# Minibinder substitutions against a transglutaminase-like domain-containing protein from Cyanobacteriota

Target sequence: MNEYLQASPVIDWKHPAVLERAQQIEFAQQSAVTASQSGQNVVSESGQTERLAKLCFEWVRDQIAHSVDAQMNPVTCCASDVLKHRTGYCFAKSHLLAALLRANNIPAGFCYQRLSLNDQGTPYCLHGFNAVYLEAFGWYRLDPRGNREGINAQFTPPQEQLAYATTLAGEVDFDGILAEPLPMVIKALENHQEWDQALQNLPDLAPDQGKLYGLSPALKS

Starting binder sequence: MRLDLEELKKYEGRRLPSLFGYKQYIYRLPDGEVAILIEGEGFHRIYYFTEEEAREYERMAEEER

Modelled complex:
């Protein structure tokens, strides 16, 4: 669990802006927590943790514009840049969500799907999202990509409601929850300043290549 | 060394820039840990950093200001 709480150059939750935003999300939404400030954050927090995870998720889902949907630059990667520019690809949004969760002492990690770009098979690219550890449910996957017509990602534990299903041959829902984003994803985001250039160069991971990173195709039956 | 707010404020703290209207302070503690206090209206949170982390935090806070 400790590795799913750590800060890193990309998940830079010890950055002042990220830390203060994480607290603003919690405090702005709390109406009656005065009695709990005297040390209650450790005791009987299961429901409070779920509520805070939901608030962080909804904030990122709704307040950070998806780079393609909004046609916004720059292409962002680390959590502090995502927050500063209020935009990012799915991967970058997942980096900020993990940062906000970890700043609130909630274990969070990274999940991936392989999706057809055109819903017709080849070509494919990765889609990145998150998992959060909830005491009542264990690891729960959530997807802060951003909602639009045809996409309705929600926080509904124990039931998952992600942005995308994997339905086509060649699409993969990878099992595995990484403590750090895939290096190829970080590289793809850092190599481009313009959203439309990054779009032409989205990373892919073939179904059998995931094992090199602790990812495997989920069993479908 | 985990301190409540009353205990923490017995040490000498220094104000840091604030980005979203909350007050931030940094406290260097005898055991070598550094506490970052974030205070708002009726609430607070204390984070514990190493000295290296705290120096980087201070630098970034000044740059964001």

All structures and outcomes described here were computed, and remain predictions without experimental confirmation.

## M60N

Predicted binding to the target fell sharply after M60N. In the starting design, M60 on the binder's second helix lay against target H15 and P16; with asparagine, the model could not place the binder reliably. A short, polar amide was probably a poor replacement for a flexible, nonpolar chain against these rings. The starting design remained the running best.

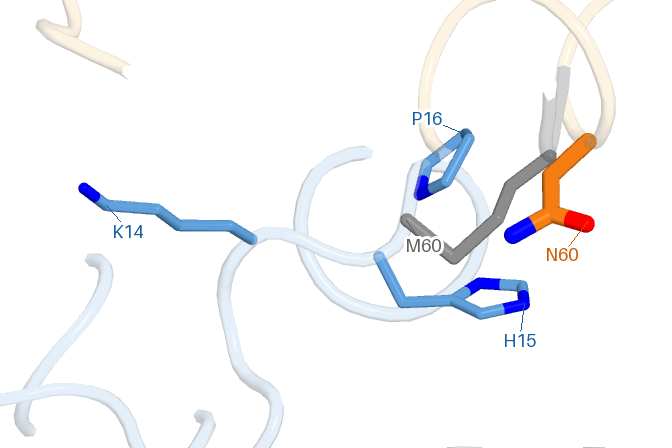
M60N beside target K14, H15 and P16, with the old side chain gray, the new one orange and the target's residues blue. The close-ups each come from a single predicted structure, whose polar contacts are dashed; only those that persist from model to model count as bonds in the text.

## Q24W, Y47Q and E64M

The Q24W, Y47Q and E64M variant's modelled grip was far looser than before. Binder Q24, on the first strand, had hydrogen-bonded to target E20, and binder E64, on the second helix, had touched target H15. Y47, on the binder's third strand, had rested against target W13, L19 and Q23, hydrogen-bonding to Q23 and the A103 backbone.

No dependable complex emerged, and the variant was dropped. Losing the well-connected tyrosine was a plausible cause, though the substitutions were not tested separately.

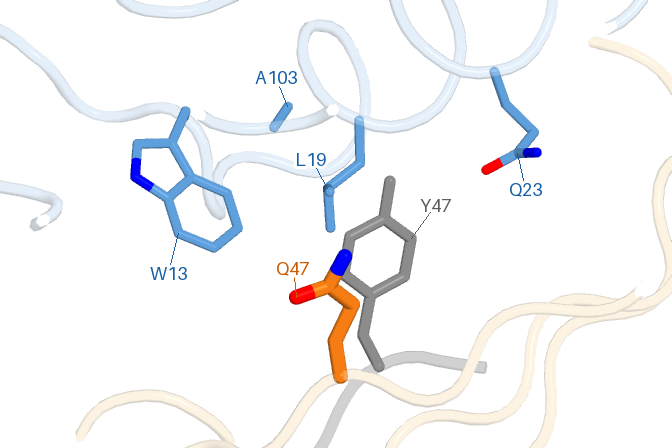
Y47Q with target W13, L19, Q23 and A103.

## S18M, F20Y and F43H

In silico, S18M, F20Y and F43H together lowered affinity for the target. In the binder's loop, M18 lacked the serine's hydrogen bond to target E20 and found no lasting contact. Y20 kept the phenylalanine's contacts with E20 but left target A17 and R21. On the third strand, H43 stayed against target F27 and added packing and a hydrogen bond with Q30.

Binder I38 reached target Q23, but hydrogen bonds were lost from binder L19 and Q24 to target E20, and from binder Y47 to target Q23. The thinner network around E20 may have outweighed the gains. None of the substitutions was kept.

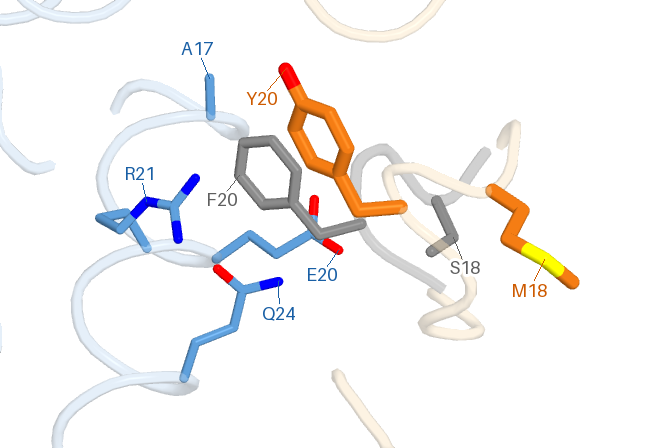
F20Y and S18M near target A17, E20, R21 and Q24.

## I38V and E64A

By the model's reckoning, the I38V and E64A variant was a much weaker binder than the running best. I38, on the binder's second strand, had packed against target L19, and binder E64 against target H15. Both replacements were shorter and might have fallen short of those partners, but the binding geometry was too uncertain to tell. The starting design stood.

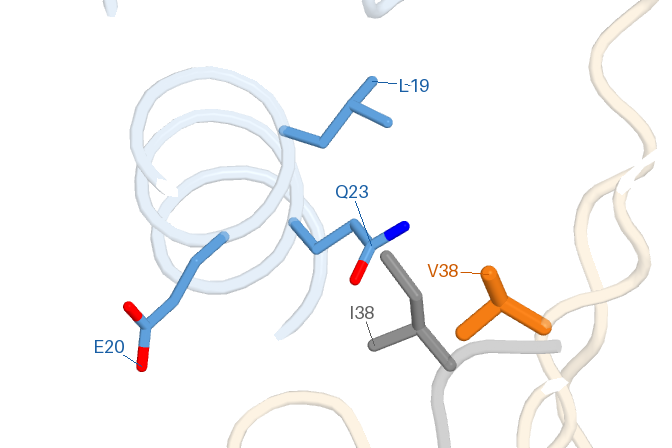
I38V with target L19, E20 and Q23.

## Y57F

After Y57F, computed binding was greatly reduced. Y57, on the binder's second helix, had covered target K14, P16 and L19. Phenylalanine removed only the hydroxyl, for which no hydrogen bond to the target had been seen, yet the model found no convincing bound arrangement. The contacts did not explain this loss, and the variant was set aside.

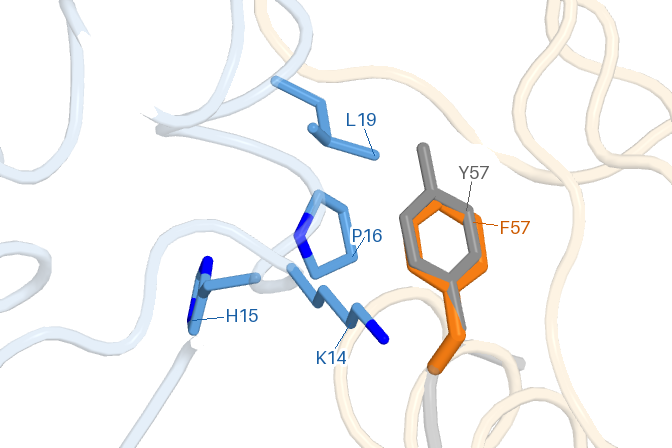
Y57F beside target K14, H15, P16 and L19.

## S18P, E53Y and A61W

With S18P, E53Y and A61W, the predicted hold on the target was much looser. Proline removed the loop hydroxyl that had bonded to target E20. On the binder's second helix, tyrosine removed the charge behind E53's salt bridge to target K14, and tryptophan put a bulky ring where alanine had met target P16. Any of these could have contributed, and there was no trustworthy pose to distinguish them. The running best did not change.

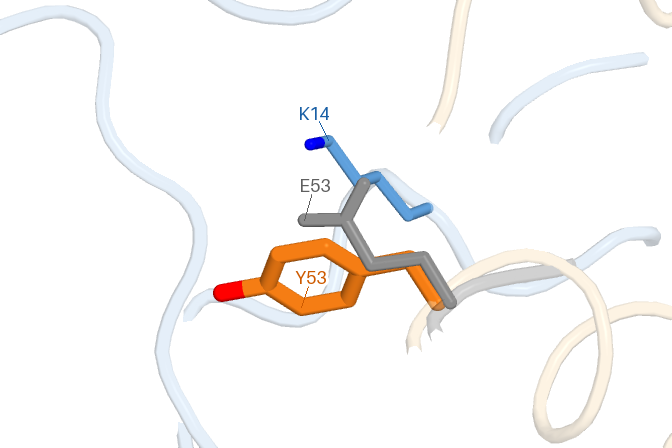
E53Y near target K14, with the variant laid onto the earlier design's pose.

## E64D

In the calculations, E64D lowered affinity substantially. Aspartate kept the negative charge near the end of the binder's second helix but shortened the side chain that had touched target H15. The binder's placement became unreliable, a larger effect than this modest contact could explain. The substitution was not retained.

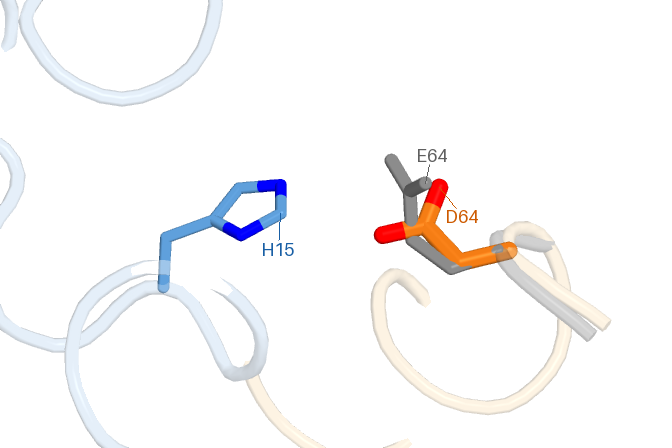
E64D near target H15, with the variant superimposed on the earlier design's pose.

## F20Y, F43R and Y57F

The model rated the F20Y, F43R and Y57F variant a far stronger binder than the running best. Binder Y20 preserved the packing on target A17, E20 and R21 and the backbone hydrogen bond to E20, and added another to target Q24. Binder R43 still lay on target F27, but also packed against Q30 and hydrogen-bonded to its backbone and to T34. Binder F57 kept the tyrosine's partners and added target H15. Elsewhere, binder G21 gained a backbone hydrogen bond to target E20, while binder Y22 and I38 reached target F27 and Q23, respectively.

Arginine seemed well suited here, with a long stem to lie on F27 and a tip that donates hydrogen bonds. It was never tested alone, however, and F20Y and Y57F had both appeared in poorer variants, so the gain belonged to the combination. This variant became the running best.

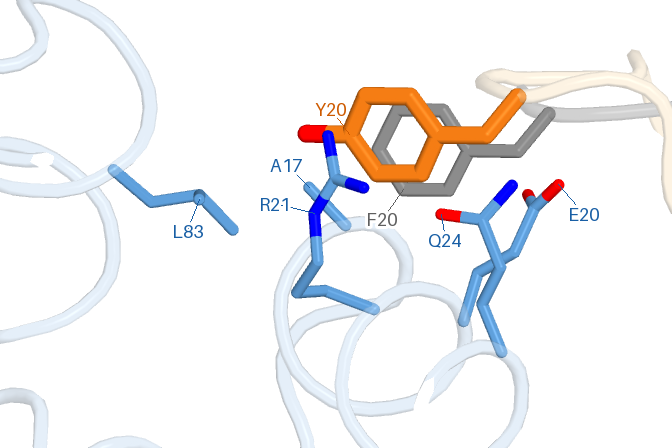
F20Y with target A17, E20, R21, Q24 and L83.

## Q24M and E64L

Predicted binding improved after Q24M and E64L. In the running best, binder Q24 had hydrogen-bonded to target E20 and the P16 backbone; methionine simply packed against E20. Binder L64 only grazed target H15, P16 and A17, where glutamate had rested on H15. Evidently neither polar side chain was essential in this background, although the contacts offered no clear reason for the gain. Both substitutions were carried forward.

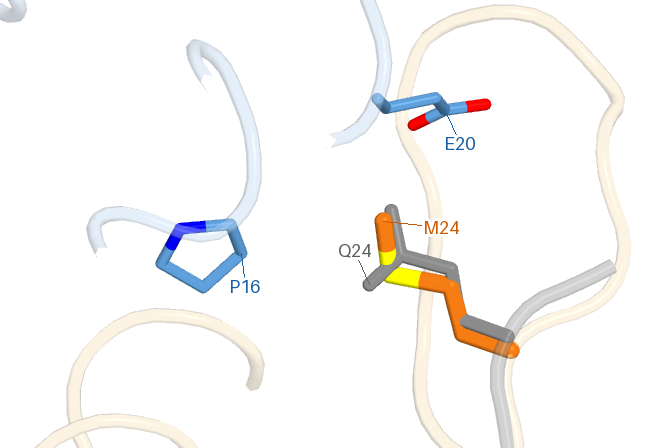
Q24M beside target P16 and E20.

## E41F and A61D

The E41F and A61D variant was computed to grip the target far more loosely. E41, in a binder loop, had touched target F27, and binder A61 had sat against target P16. Phenylalanine might have paired with F27, whereas aspartate brought a charge next to a nonpolar proline ring. With no credible complex, neither effect could be assessed, and both substitutions were discarded.

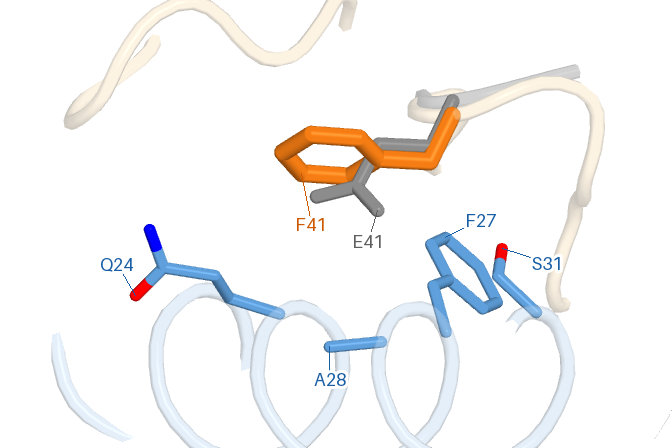
E41F near target Q24, F27, A28 and S31, with the variant laid onto the earlier design's pose.

## I38R and Y47F

In silico, I38R and Y47F caused a large drop in affinity. Binder I38 had packed against target L19 and Q23, and arginine introduced a long, charged side chain beside that leucine. Binder F47 retained a ring but lacked the hydroxyl for hydrogen bonding to target Q23 and the A103 backbone. The model settled on no reliable pose. Either substitution could have disrupted this shared patch, and neither was kept.

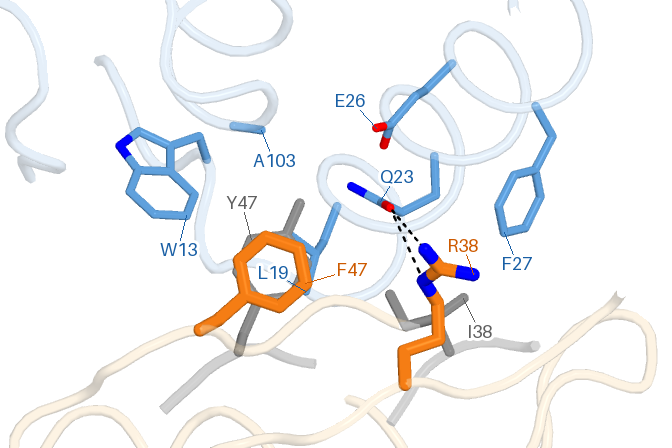
Y47F and I38R with target W13, L19, Q23, E26, F27 and A103.

## L19R and G40A

By the model's estimate, the L19R and G40A variant bound more weakly than the running best. In the binder's loop, R19 kept the backbone hydrogen bond to target E20 but lost leucine's packing on A17, and formed no salt bridge. On the second strand, A40 packed against target F27, which glycine had only brushed. Binder R43 meanwhile lost its hydrogen bonds to target T34 and the Q30 backbone. These losses perhaps cost more than the methyl group added, and the running best stayed.

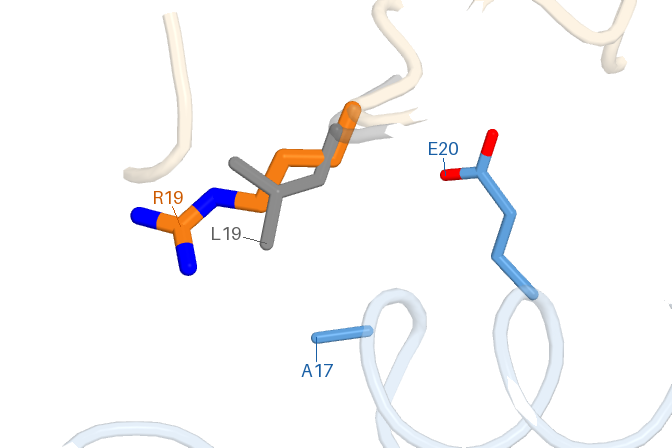
L19R beside target A17 and E20.

## A61M

Modelled binding was essentially unchanged after A61M. Methionine touched target P16 just as alanine had, so its extra length found no new partner. Contacts shifted elsewhere: binder S18 gained a hydrogen bond to target E20, and binder L19 and I38 gained packing on target E20 and F27, respectively. Binder Y20 and Y22 lost their backbone hydrogen bonds to E20, and Y22 its packing there. The changes apparently balanced out, and alanine was retained.

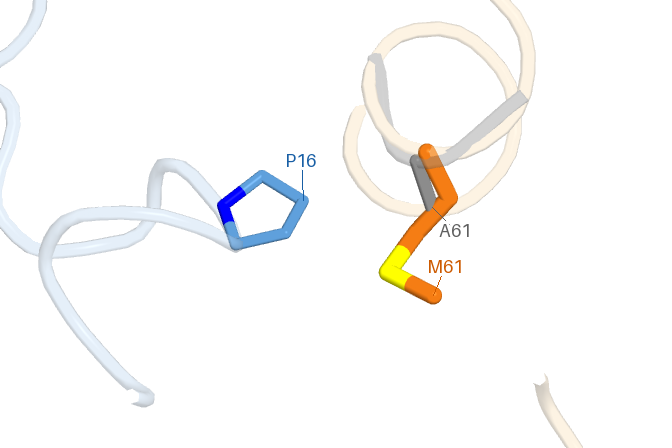
A61M beside target P16.

## R45E and F57V

With R45E and F57V, the predicted grip was much looser than before. On the binder's third strand, E45 packed against target Q23 and F27 as arginine had, but placed a negative charge close to target E26. Binder V57 still touched target K14 and P16 but no longer reached L19. Binder M24 also lost contact with target E20, and binder R43 its hydrogen bond to the target's Q30 backbone. Charge repulsion and reduced nonpolar coverage were both plausible causes. The variant was dropped.

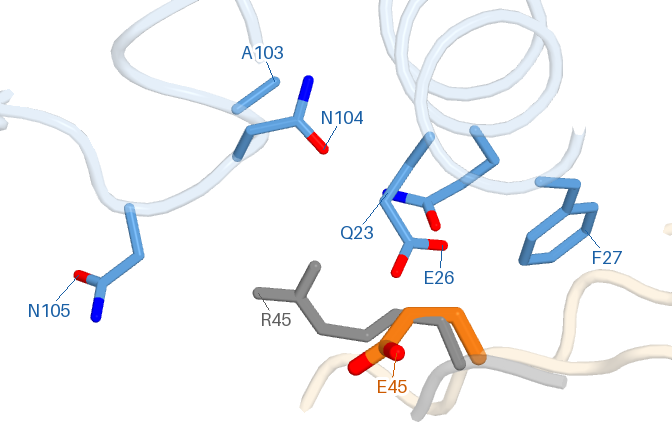
R45E with target Q23, E26, F27, A103, N104 and N105.

## Y22L

In the model, Y22L raised affinity for the target. Leucine at this binder loop position preserved the backbone hydrogen bond to target E20 and the packing against target E20, Q24 and F27, and added Q23. Binder M24 lost its contact with E20. A compact, branched side chain may have fitted this stretch of target helix better than the aromatic ring. This variant became the running best.

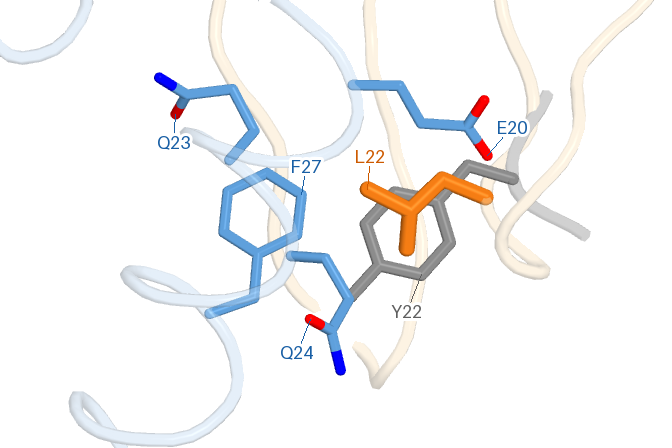
Y22L against target E20, Q23, Q24 and F27.

## I38V, R45H and F57D

The I38V, R45H and F57D variant was predicted to be a far weaker binder than the running best. Binder V38 kept target Q23 but exchanged L19 for F27. Binder H45 still packed against target Q23 and F27, but lacked the salt bridge that R45 made with target E26 in the running best. Binder D57 scarcely met target K14 and left P16 and L19.

Binder M24 gained contacts with target P16 and E20, and binder I36 with target L19. However, binder E53, M60 and A61 lost their packing on target K14, H15 and P16, respectively, suggesting that the second helix had loosened once a small acid replaced its aromatic ring. The substitutions were not separated, and none was kept.

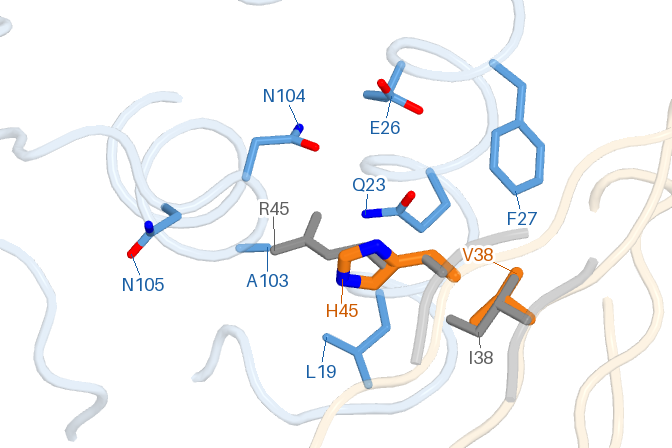
R45H and I38V with target L19, Q23, E26, F27, A103, N104 and N105.

## Final design and target preferences

The best design overall carried F20Y, Y22L, Q24M, F43R, Y57F and E64L. It had a confidently modelled interface and was predicted to bind far better than the starting design.

Final binder sequence: MRLDLEELKKYEGRRLPSLYGLKMYIYRLPDGEVAILIEGEGRHRIYYFTEEEAREFERMAEELR

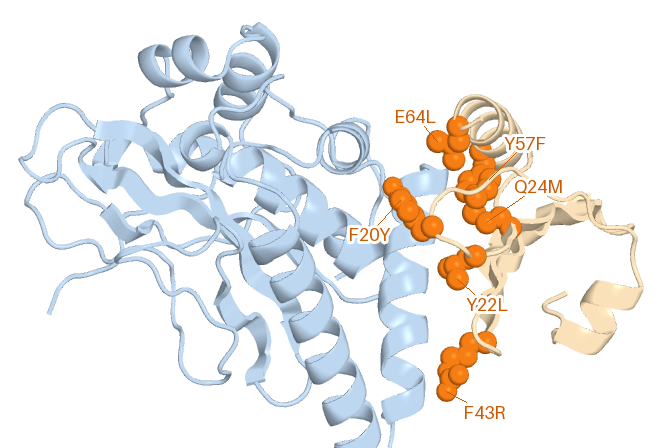
The final complex, with the target pale blue, the binder pale orange and the side chains that differ from the start as orange spheres.

The predictions favored a binder loop at positions 19–22 that offered backbone hydrogen bonds to target E20. Y20 covered target A17 and R21, and leucine was preferred to tyrosine at binder position 22, against target Q23, Q24 and F27.

On the binder's strands, the favored set was nonpolar I38 against target L19 and Q23, long R43 across target F27 and Q30, and positive R45 beside target E26. Binder Y47 supplied both a ring against target W13 and L19 and hydrogen bonds to Q23 and the A103 backbone. Binder F49 and acidic E53 met target K14. Support for most of these choices came from combined substitutions.

Along the second helix, the predictions favored an aromatic ring at 57, methionine at 60 and alanine or methionine at 61 to cover target K14, H15, P16 and L19. Binder M24 and L64 helped as a pair but made no steady contacts in the final complex. The variants that fared poorly suggested avoiding an acid facing target E26, small polar or charged side chains over target P16, and replacement of binder I38 or Y47. Even conservative changes depended on context, as Y57F failed alone yet belonged to the best design.